Reading a nanobody interface, swap by swap

The target was a DUF4235 domain-containing protein from Proteus, or possibly one domain of it: MSLCRWVAQASGALVVLASAYCAQKAVDEALQQRPELSDDSRQTARLGAAFTCAVIVGSVVDKSIQALFKP

The starting binder was a nanobody of 123 residues: QVQLVESGGGLAKPGGSLRLSCVATGTFFISLLMGWYRQAPGKDRELVAEIASNGGTNYADSVKGRFTISRDDAKNAVYLQMSDLKSEDTAVYYCNILTFNVYGGPAAVYLYWGQGTRVTVSS

Here is the predicted structure of the unmutated complex.
């Protein structure tokens, strides 16, 4: 694995994590007007958003890296 | 854009059953959290039941053992099976769905409310 490919993969992982964090913040903002929701429900929604976002963004990042480094 | 269609409300006798349905229509979204709330005349809106995308459920103490929430992700639908209905269950029931838009980027999270469906339990 070349150094450039390794750097691209590490950078992609950081993008996935940042995107998942943003999704969690978006859930918190959307639910800020509804304080009657339980803490368990809020956390489950945050984790669901983060997981879903990570899968989607991770797939895009993986395809992008493959396109950049194809033989 | 997501639109909610509620159905299944109406009049029931004590001890009876009703099944509420709420279907979210639209494209390119998933439902993160689905739930039912109710508001009786002169009272605050309260949580009845909710179900998360992992299948985890939470019920108000007043309905535990009598109501069951479920979801059908293929139809983007949430259901509330109400059994052993009591007069105190009389209220307007609202479905509530938190969505994530698949193509809207990481901040595309939206909360939708139904228009409400009335449930009346009386002898």
């Amino acid at each position: 694995m070349s150094l450039c490919r390794w750097v691209a993969q590490a950078s992609g992982a950081l993008v996935v994590l940042a995107s998942a964090y943003c999704a969690q913040k978006a859930v918190d903002e959307a639910l800020q007007q509804r304080p009657e929701l339980s803490d368990d429900s809020r956390q489950t929604a945050r984790l669901g958003a983060a997981f879903t976002c990570a899968v989607i963004v991770g797939s895009v990042v993986d395809k992008s890296i493959q396109a950049l480094f194809k033989p | 854009q997501v639109q909610l269609v509620e159905s299944g409300g109406g009049l029931a006798k004590p001890g009876g059953s009703l099944r509420l349905s709420c279907v979210a229509t639209g494209t390119f979204f998933i439902s993160l959290l689905m739930g039912w709330y109710r508001q009786a005349p002169g009272k605050d809106r309260e949580l009845v039941a909710e179900i998360a995308s992992n299948g985890g459920t939470n019920y108000a103490d007043s309905v535990k053992g009598r109501f069951t929430i479920s979801r059908d992700d293929a139809k983007n639908a949430v259901y509330l099976q109400m059994s052993d209905l009591k007069s105190e269950d009389t209220a307007v029931y609202y479905c509530n769905i938190l969505t994530f838009n698949v193509y809207g980027g990481p901040a595309a999270v939206y909360l939708y409310w139904g228009q409400g469906t009335r449930v009346t339990v009386s002898s």

The site ran along two helical stretches of the target, roughly S19 to Q33 and D40 to I56, and the loop between them, which carried R34, E36, L37 and S38. All structures and binding effects described here were computed, and none was measured. Numbering runs sequentially along each chain and follows no antibody scheme. Every swap was made in the binder, and each mutant was built from and compared with the best design so far, called the template.

The first mutant was S53→I/V109→A, in CDR2 and CDR3. The starting design had no reliable placement on the target, so neither old residue had an assignable partner. The pair was predicted to be an improvement, and the mutant became the template. A109 now rested on target A26 and V27, while I53 only grazed target T44. The smaller alanine may have let CDR3 settle against the helix, though the two effects could not be separated.

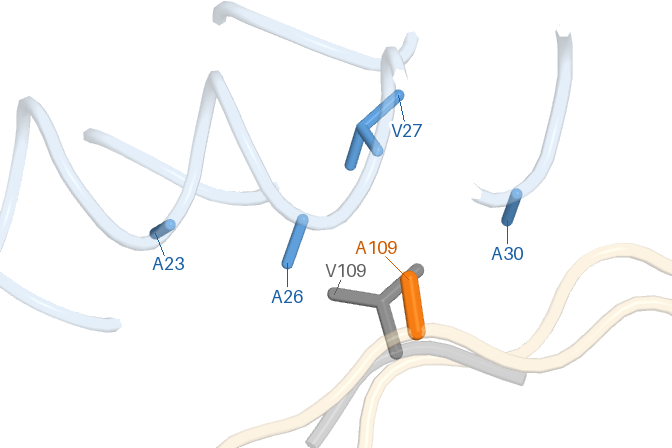
V109→A near target A23, A26, V27 and A30, with the old side chain gray, the new one orange and target residues blue. In every panel, a dashed line is a polar contact in that particular model; the description keeps to bonds found in a majority of the models.

In I53→V/L98→G, the isoleucine had brushed target T44 and the CDR3 leucine had lain against target L31. This mutant was expected to bind far less avidly than the template. It had no dependable pose. Glycine removes the whole side chain and loosens the backbone, plausibly a greater disturbance than trimming one carbon at position 53.

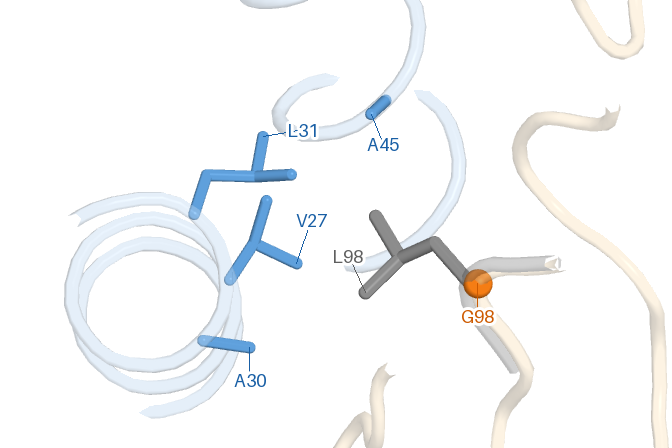
L98→G, laid onto the earlier pose, with target V27, A30, L31 and A45.

Consider L32→H/L33→Y/I53→D. In CDR1, L32 had touched target A45, G48 and A49, and L33 target L37 and S41, while I53 had skimmed target T44. Predicted binding worsened greatly. No convincing complex emerged. Alanine and glycine make a low, nonpolar face on a helix, which probably suited leucine better than a polar histidine ring, although the added bulk and charge elsewhere could also have mattered.

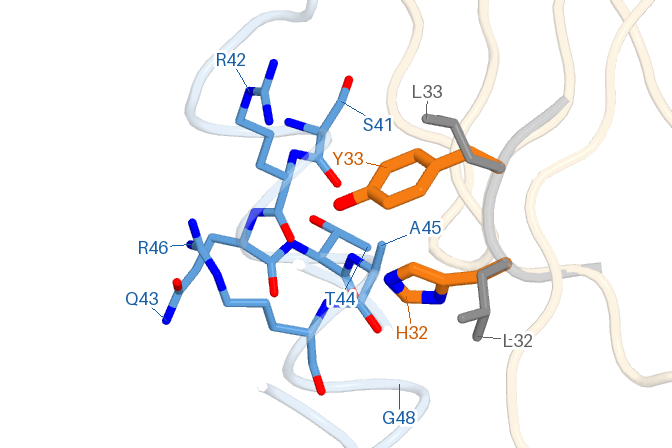
L33→Y and L32→H, laid onto the earlier pose, near target S41, T44, A45 and G48.

L98→P/V102→T altered two CDR3 residues that had leaned on target L31 and I56, respectively. The computed outcome was a binder far looser than the template. Its position on the target was uncertain. Proline may have distorted the base of the loop, and threonine, though shaped like valine, brought a hydroxyl to what had been a hydrocarbon contact.

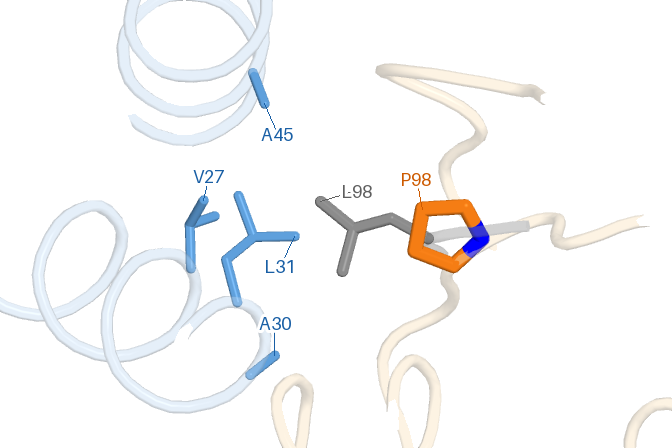
L98→P, superimposed on the earlier pose, with target V27, A30, L31 and A45.

Before L33→Q/E50→Y, the leucine had met target L37 and S41, and the CDR2 glutamate had hydrogen-bonded to that same serine. The swaps rendered the modelled binder much less sticky. With no trustworthy pose, the cause stayed open. An amide in place of a nonpolar side chain, or crowding by the tyrosine, could each have contributed.

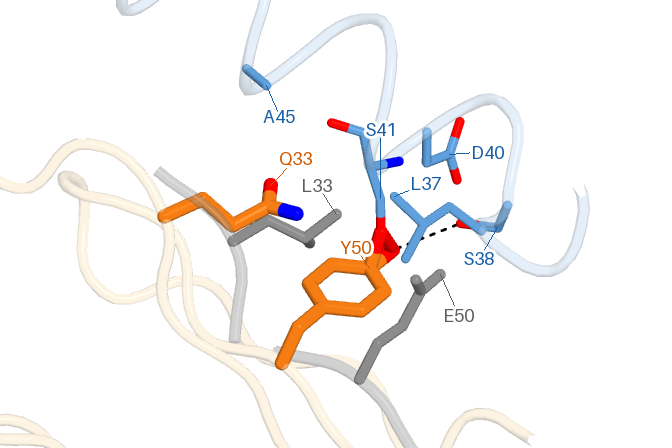
E50→Y and L33→Q with target L37, S38, D40, S41 and A45.

L32→Y/E50→I replaced the leucine lying over target A45, G48 and A49, along with the glutamate bonded to target S41. It was predicted to be a setback. Again the binder could not be placed with confidence. Tyrosine may have been too large for the space at position 32, and the share owed to isoleucine was unknown.

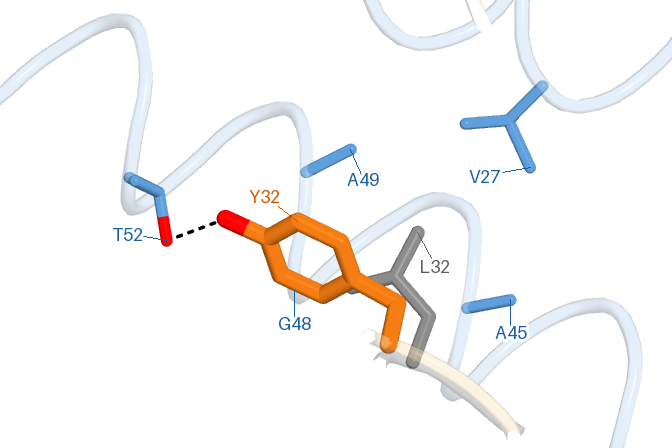
L32→Y with target V27, A45, G48, A49 and T52.

L32→N/I53→S/A109→R reached all three CDRs. L32 had covered the patch around target A45, I53 had grazed target T44, and A109 had sat on target A26 and V27. The mutant was expected to bind far less avidly than the template. No clear binding mode remained. Asparagine and arginine are costly to strip of water, and these nonpolar surfaces probably offered little in return.

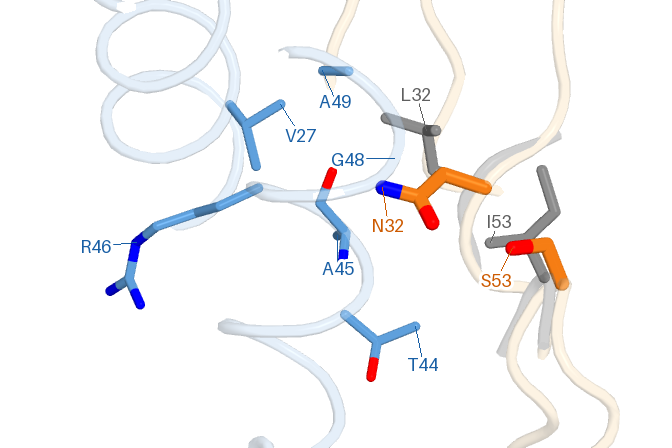
L32→N and I53→S, laid onto the earlier pose, near target V27, T44, A45, G48 and A49.

Take N101→S/A107→P, at two CDR3 positions that had made no consistent contact with the target. Computed binding improved, and both swaps entered the template. P107 lay against target C22 and A23, and binder V102 gained target C53, while S101 still had no regular partner. The proline ring may have supplied nonpolar surface while stiffening the loop, though serine could also have influenced its shape.

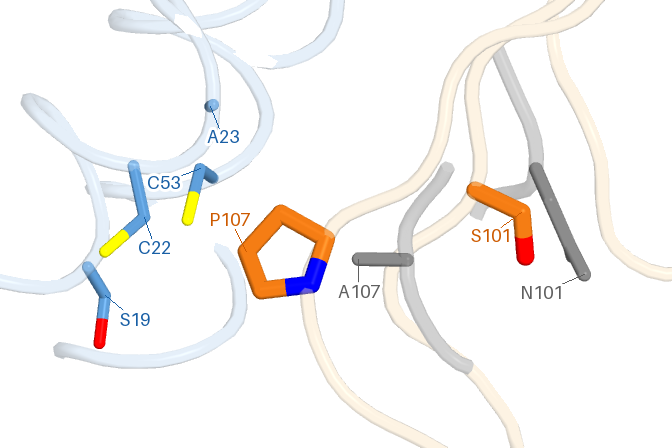
A107→P and N101→S with target S19, C22, A23 and C53.

In A52→N/L111→W, the CDR2 alanine had touched target T44 and the CDR3 leucine target R34. The predicted result was a tighter binder, which became the template. N52 kept target T44 and added a hydrogen bond to target S41. W111 spread across target A30, R34 and L37 and hydrogen-bonded to the backbone of that alanine. Elsewhere, binder L32 reached target V27 and binder N58 bonded to target S41, while binder L98 eased off target L31. Both new side chains combined packing with a hydrogen bond, so either could have driven the gain.

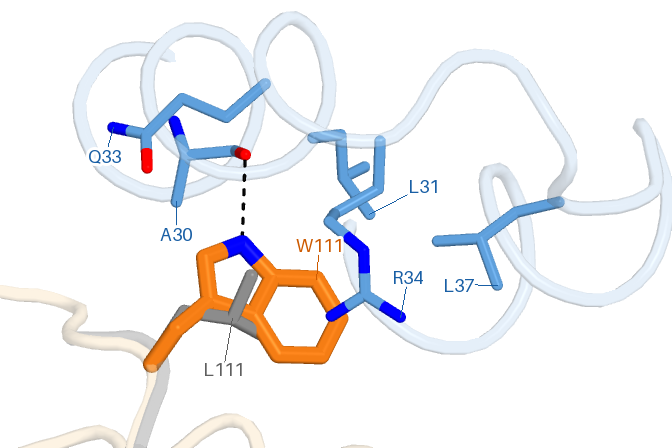
L111→W with target A30, L31, Q33, R34 and L37.

S101→N/A109→V/W111→L restored three starting residues. S101 had lacked a steady partner, A109 had touched target V27, and W111 had spanned target A30, R34 and L37. Together the swaps made the modelled binder far less sticky. L111 retained only target R34, V109 touched target A26 and V27, and N101 stayed unengaged. Losing the broad indole and its hydrogen bond was a plausible cause, for which valine's extra contact apparently did not compensate.

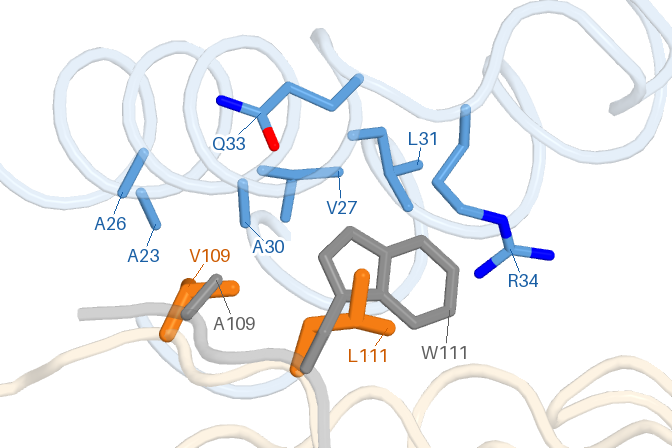
W111→L and A109→V near target A26, V27, A30 and R34.

N58→H/F100→Y changed a CDR2 asparagine bonded to target S41 and a CDR3 phenylalanine seated on target A23, A49 and C53. The prediction was a setback. H58 bonded to target D40 instead, and Y100 kept the alanines but lost the cysteine. Binder V102 also left target C53, and binder P107 left target C22 and A23. The added hydroxyl may have nudged CDR3 off this nonpolar surface.

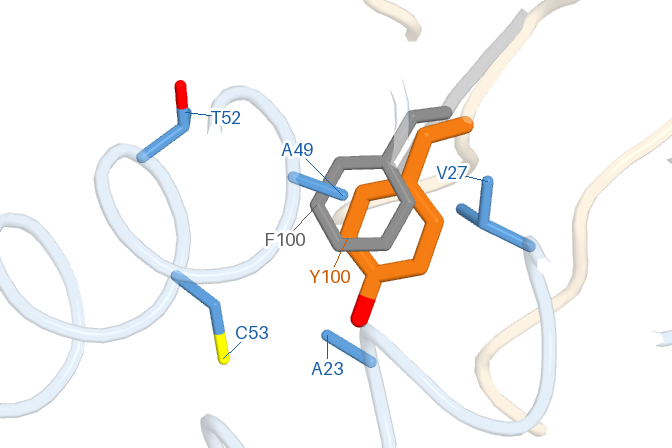
F100→Y with target A23, V27, A49, T52 and C53.

In L32→E/Y103→M, the leucine had contacted target V27, A45 and A49, and the CDR3 tyrosine target I56. This mutant was computed to bind much less avidly than the template. E32 kept both alanines and was modelled with a hydrogen bond to the backbone of target A49, but lost target V27. M103 found no lasting contact, and binder N52 and N58 lost their bonds to target S41. Burying a carboxylate probably cost more than the new bond repaid.

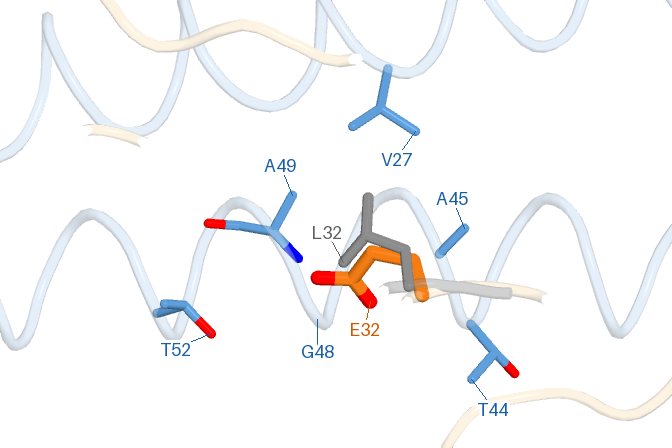
L32→E near target V27, A45, G48 and A49.

Consider L32→S/P107→S/W111→E, which replaced the leucine on target V27, A45 and A49, the proline on target C22 and A23, and the tryptophan on target A30, R34 and L37. Predicted binding fell sharply. Both serines made only glancing contacts, and E111 formed a salt bridge with target R34 but reached neither of the other partners. A favorable charge pair seemed unable to replace so much nonpolar packing.

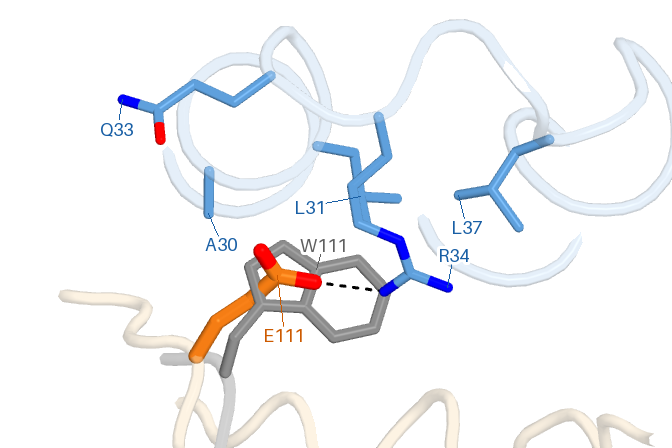
W111→E with target A30, L31, Q33, R34 and L37.

Y103→R/W111→R exchanged the aromatic residues that had rested on target I56 and on target A30, R34 and L37. The computed outcome was a far looser binder than the template. R103 had no stable partner. R111 still touched target A30 and R34, but lacked the backbone hydrogen bond and brought its positive charge close to the target arginine. Repulsion probably compounded the loss of packing.

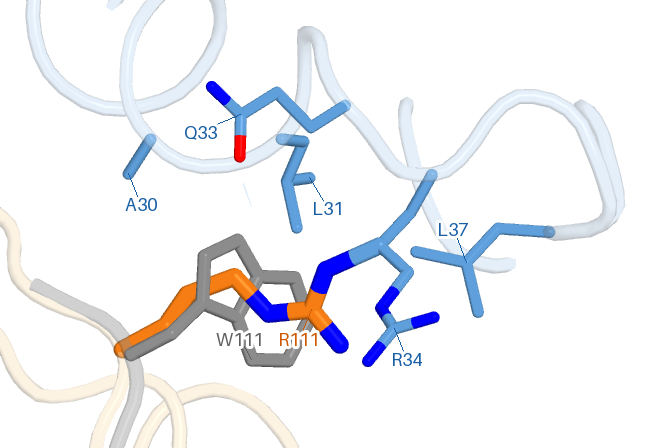
W111→R with target A30, L31, Q33, R34 and L37.

Before N58→R/N96→D, N58 had hydrogen-bonded to target S41, and N96, in CDR3, to target R34. The swaps left the modelled binder about as sticky as before, and the template stayed unchanged. R58 bonded to the backbone of target E36 and touched target S38, while D96 formed a salt bridge with target R34. Binder Y37, in the framework, lost its hold on that arginine, so gains and losses may have cancelled.

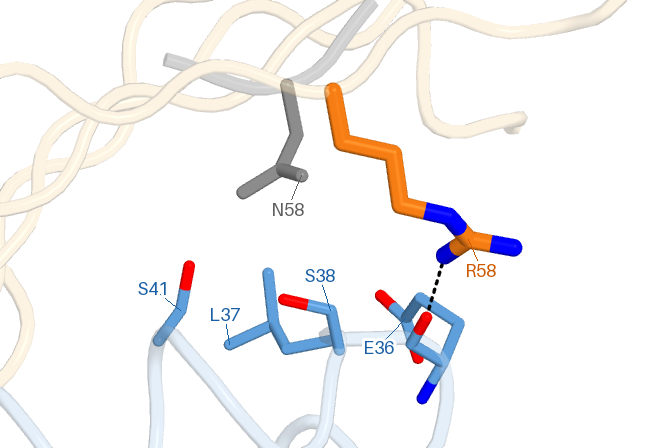
N58→R with target E36, L37, S38 and S41.

In N58→D/L98→D, the asparagine had bonded to target S41, while the leucine by now only skirted target V27, A30, L31 and A45. The pair was predicted to be a major setback. No reliable pose was found. Even a lightly touching residue can occupy nonpolar surroundings that tolerate charge poorly, which may have applied at position 98, although the two aspartates were not tested separately.

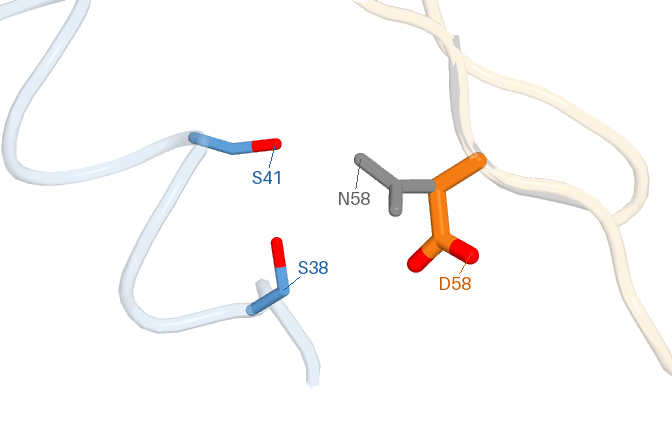
N58→D, laid onto the earlier pose, with target S38 and S41.

L33→I/E50→L/Y110→N changed the leucine on target L37 and S41, the glutamate bonded to target S41, and a CDR3 tyrosine without a regular partner. The mutant was expected to bind more avidly than the template, and replaced it. I33 settled on target A45, L50 lightly brushed target L37 and S41, and N110 remained unengaged. The contacts did not readily explain the gain. One possibility was that removing a partly buried charge was worth more than its hydrogen bond.

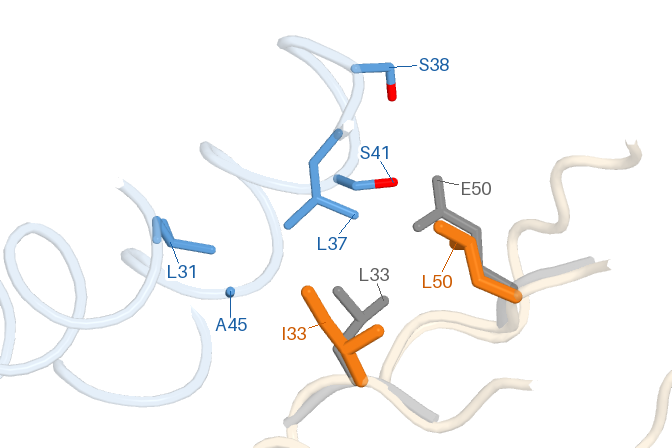
L33→I and E50→L with target L31, L37, S38, S41 and A45.

Take L50→I/N96→K, where the leucine had grazed target L37 and S41 and the asparagine had bonded to target R34. Computed binding became much worse. I50 pressed against target L37, but K96 put a positive charge beside target R34, and binder W113 lost contact with that arginine. As with arginine at position 111, repulsion was the likely difficulty.

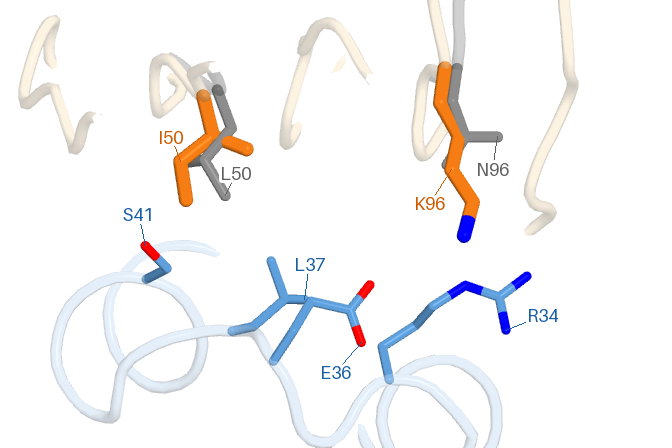
L50→I and N96→K with target R34, E36, L37 and S41.

In I33→P/V102→S, the isoleucine had rested on target A45 and the valine on target C53 and I56. The predicted outcome was a binder looser than the template. P33 barely reached target A45, S102 only skimmed target I56, and binder L32 lost target A45 as well. Both swaps probably thinned the nonpolar packing, and proline may also have reshaped CDR1.

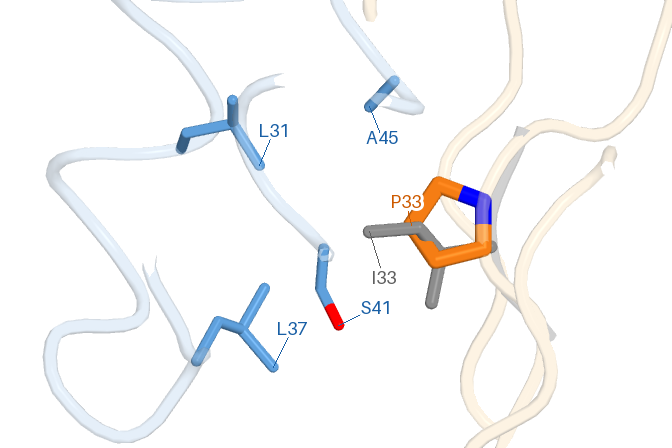
I33→P with target L31, L37, S41 and A45.

The best design overall carried L33→I/E50→L/A52→N/S53→I/N101→S/A107→P/V109→A/Y110→N/L111→W. It had a confidently modelled interface and was predicted to bind far better than the start.

Its sequence was: QVQLVESGGGLAKPGGSLRLSCVATGTFFISLIMGWYRQAPGKDRELVALININGGTNYADSVKGRFTISRDDAKNAVYLQMSDLKSEDTAVYYCNILTFSVYGGPPAANWYWGQGTRVTVSS

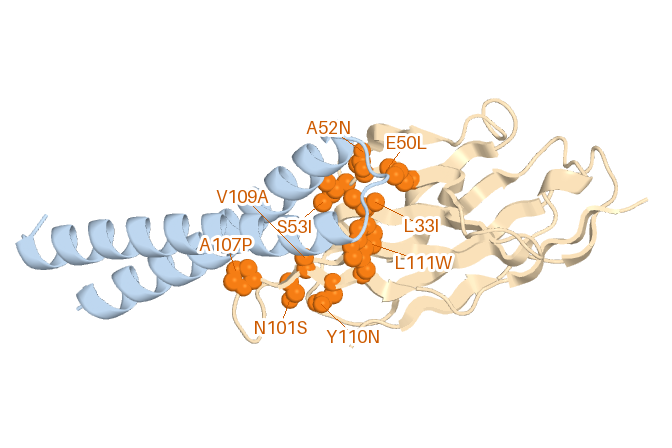
The whole final complex, with the target pale blue, the binder pale orange and side chains that differ from the start as orange spheres.

The predictions favored a binder that laid well-fitted nonpolar side chains along the target's helices. In CDR1, that meant leucine at 32 over target V27, A45, G48 and A49, with an aliphatic residue such as isoleucine at 33. In CDR3, it meant phenylalanine at 100 on target A23, A49, T52 and C53, valine at 102 on target C53 and I56, proline at 107 on target C22 and A23, and a small alanine at 109 on target V27.

Around the target's loop, they favored neutral hydrogen-bonding groups: tryptophan at 111, covering target A30, Q33, R34 and L37, asparagine at 96 for target R34, and asparagine at 52 for target S41. Binder I30, Y37, N54 and W113 also contacted the target but were never varied.

They disfavored positive charge near target R34, polar or bulky replacements at binder positions 32 and 33, hydroxyls at 100 and 102, and glycine, proline or aspartate in place of binder L98. Because the swaps always came in groups, each single-position preference remained an inference. Across the mutants, predicted binding fared best when nonpolar packing was preserved, and a new hydrogen bond or salt bridge did not make up for losing it.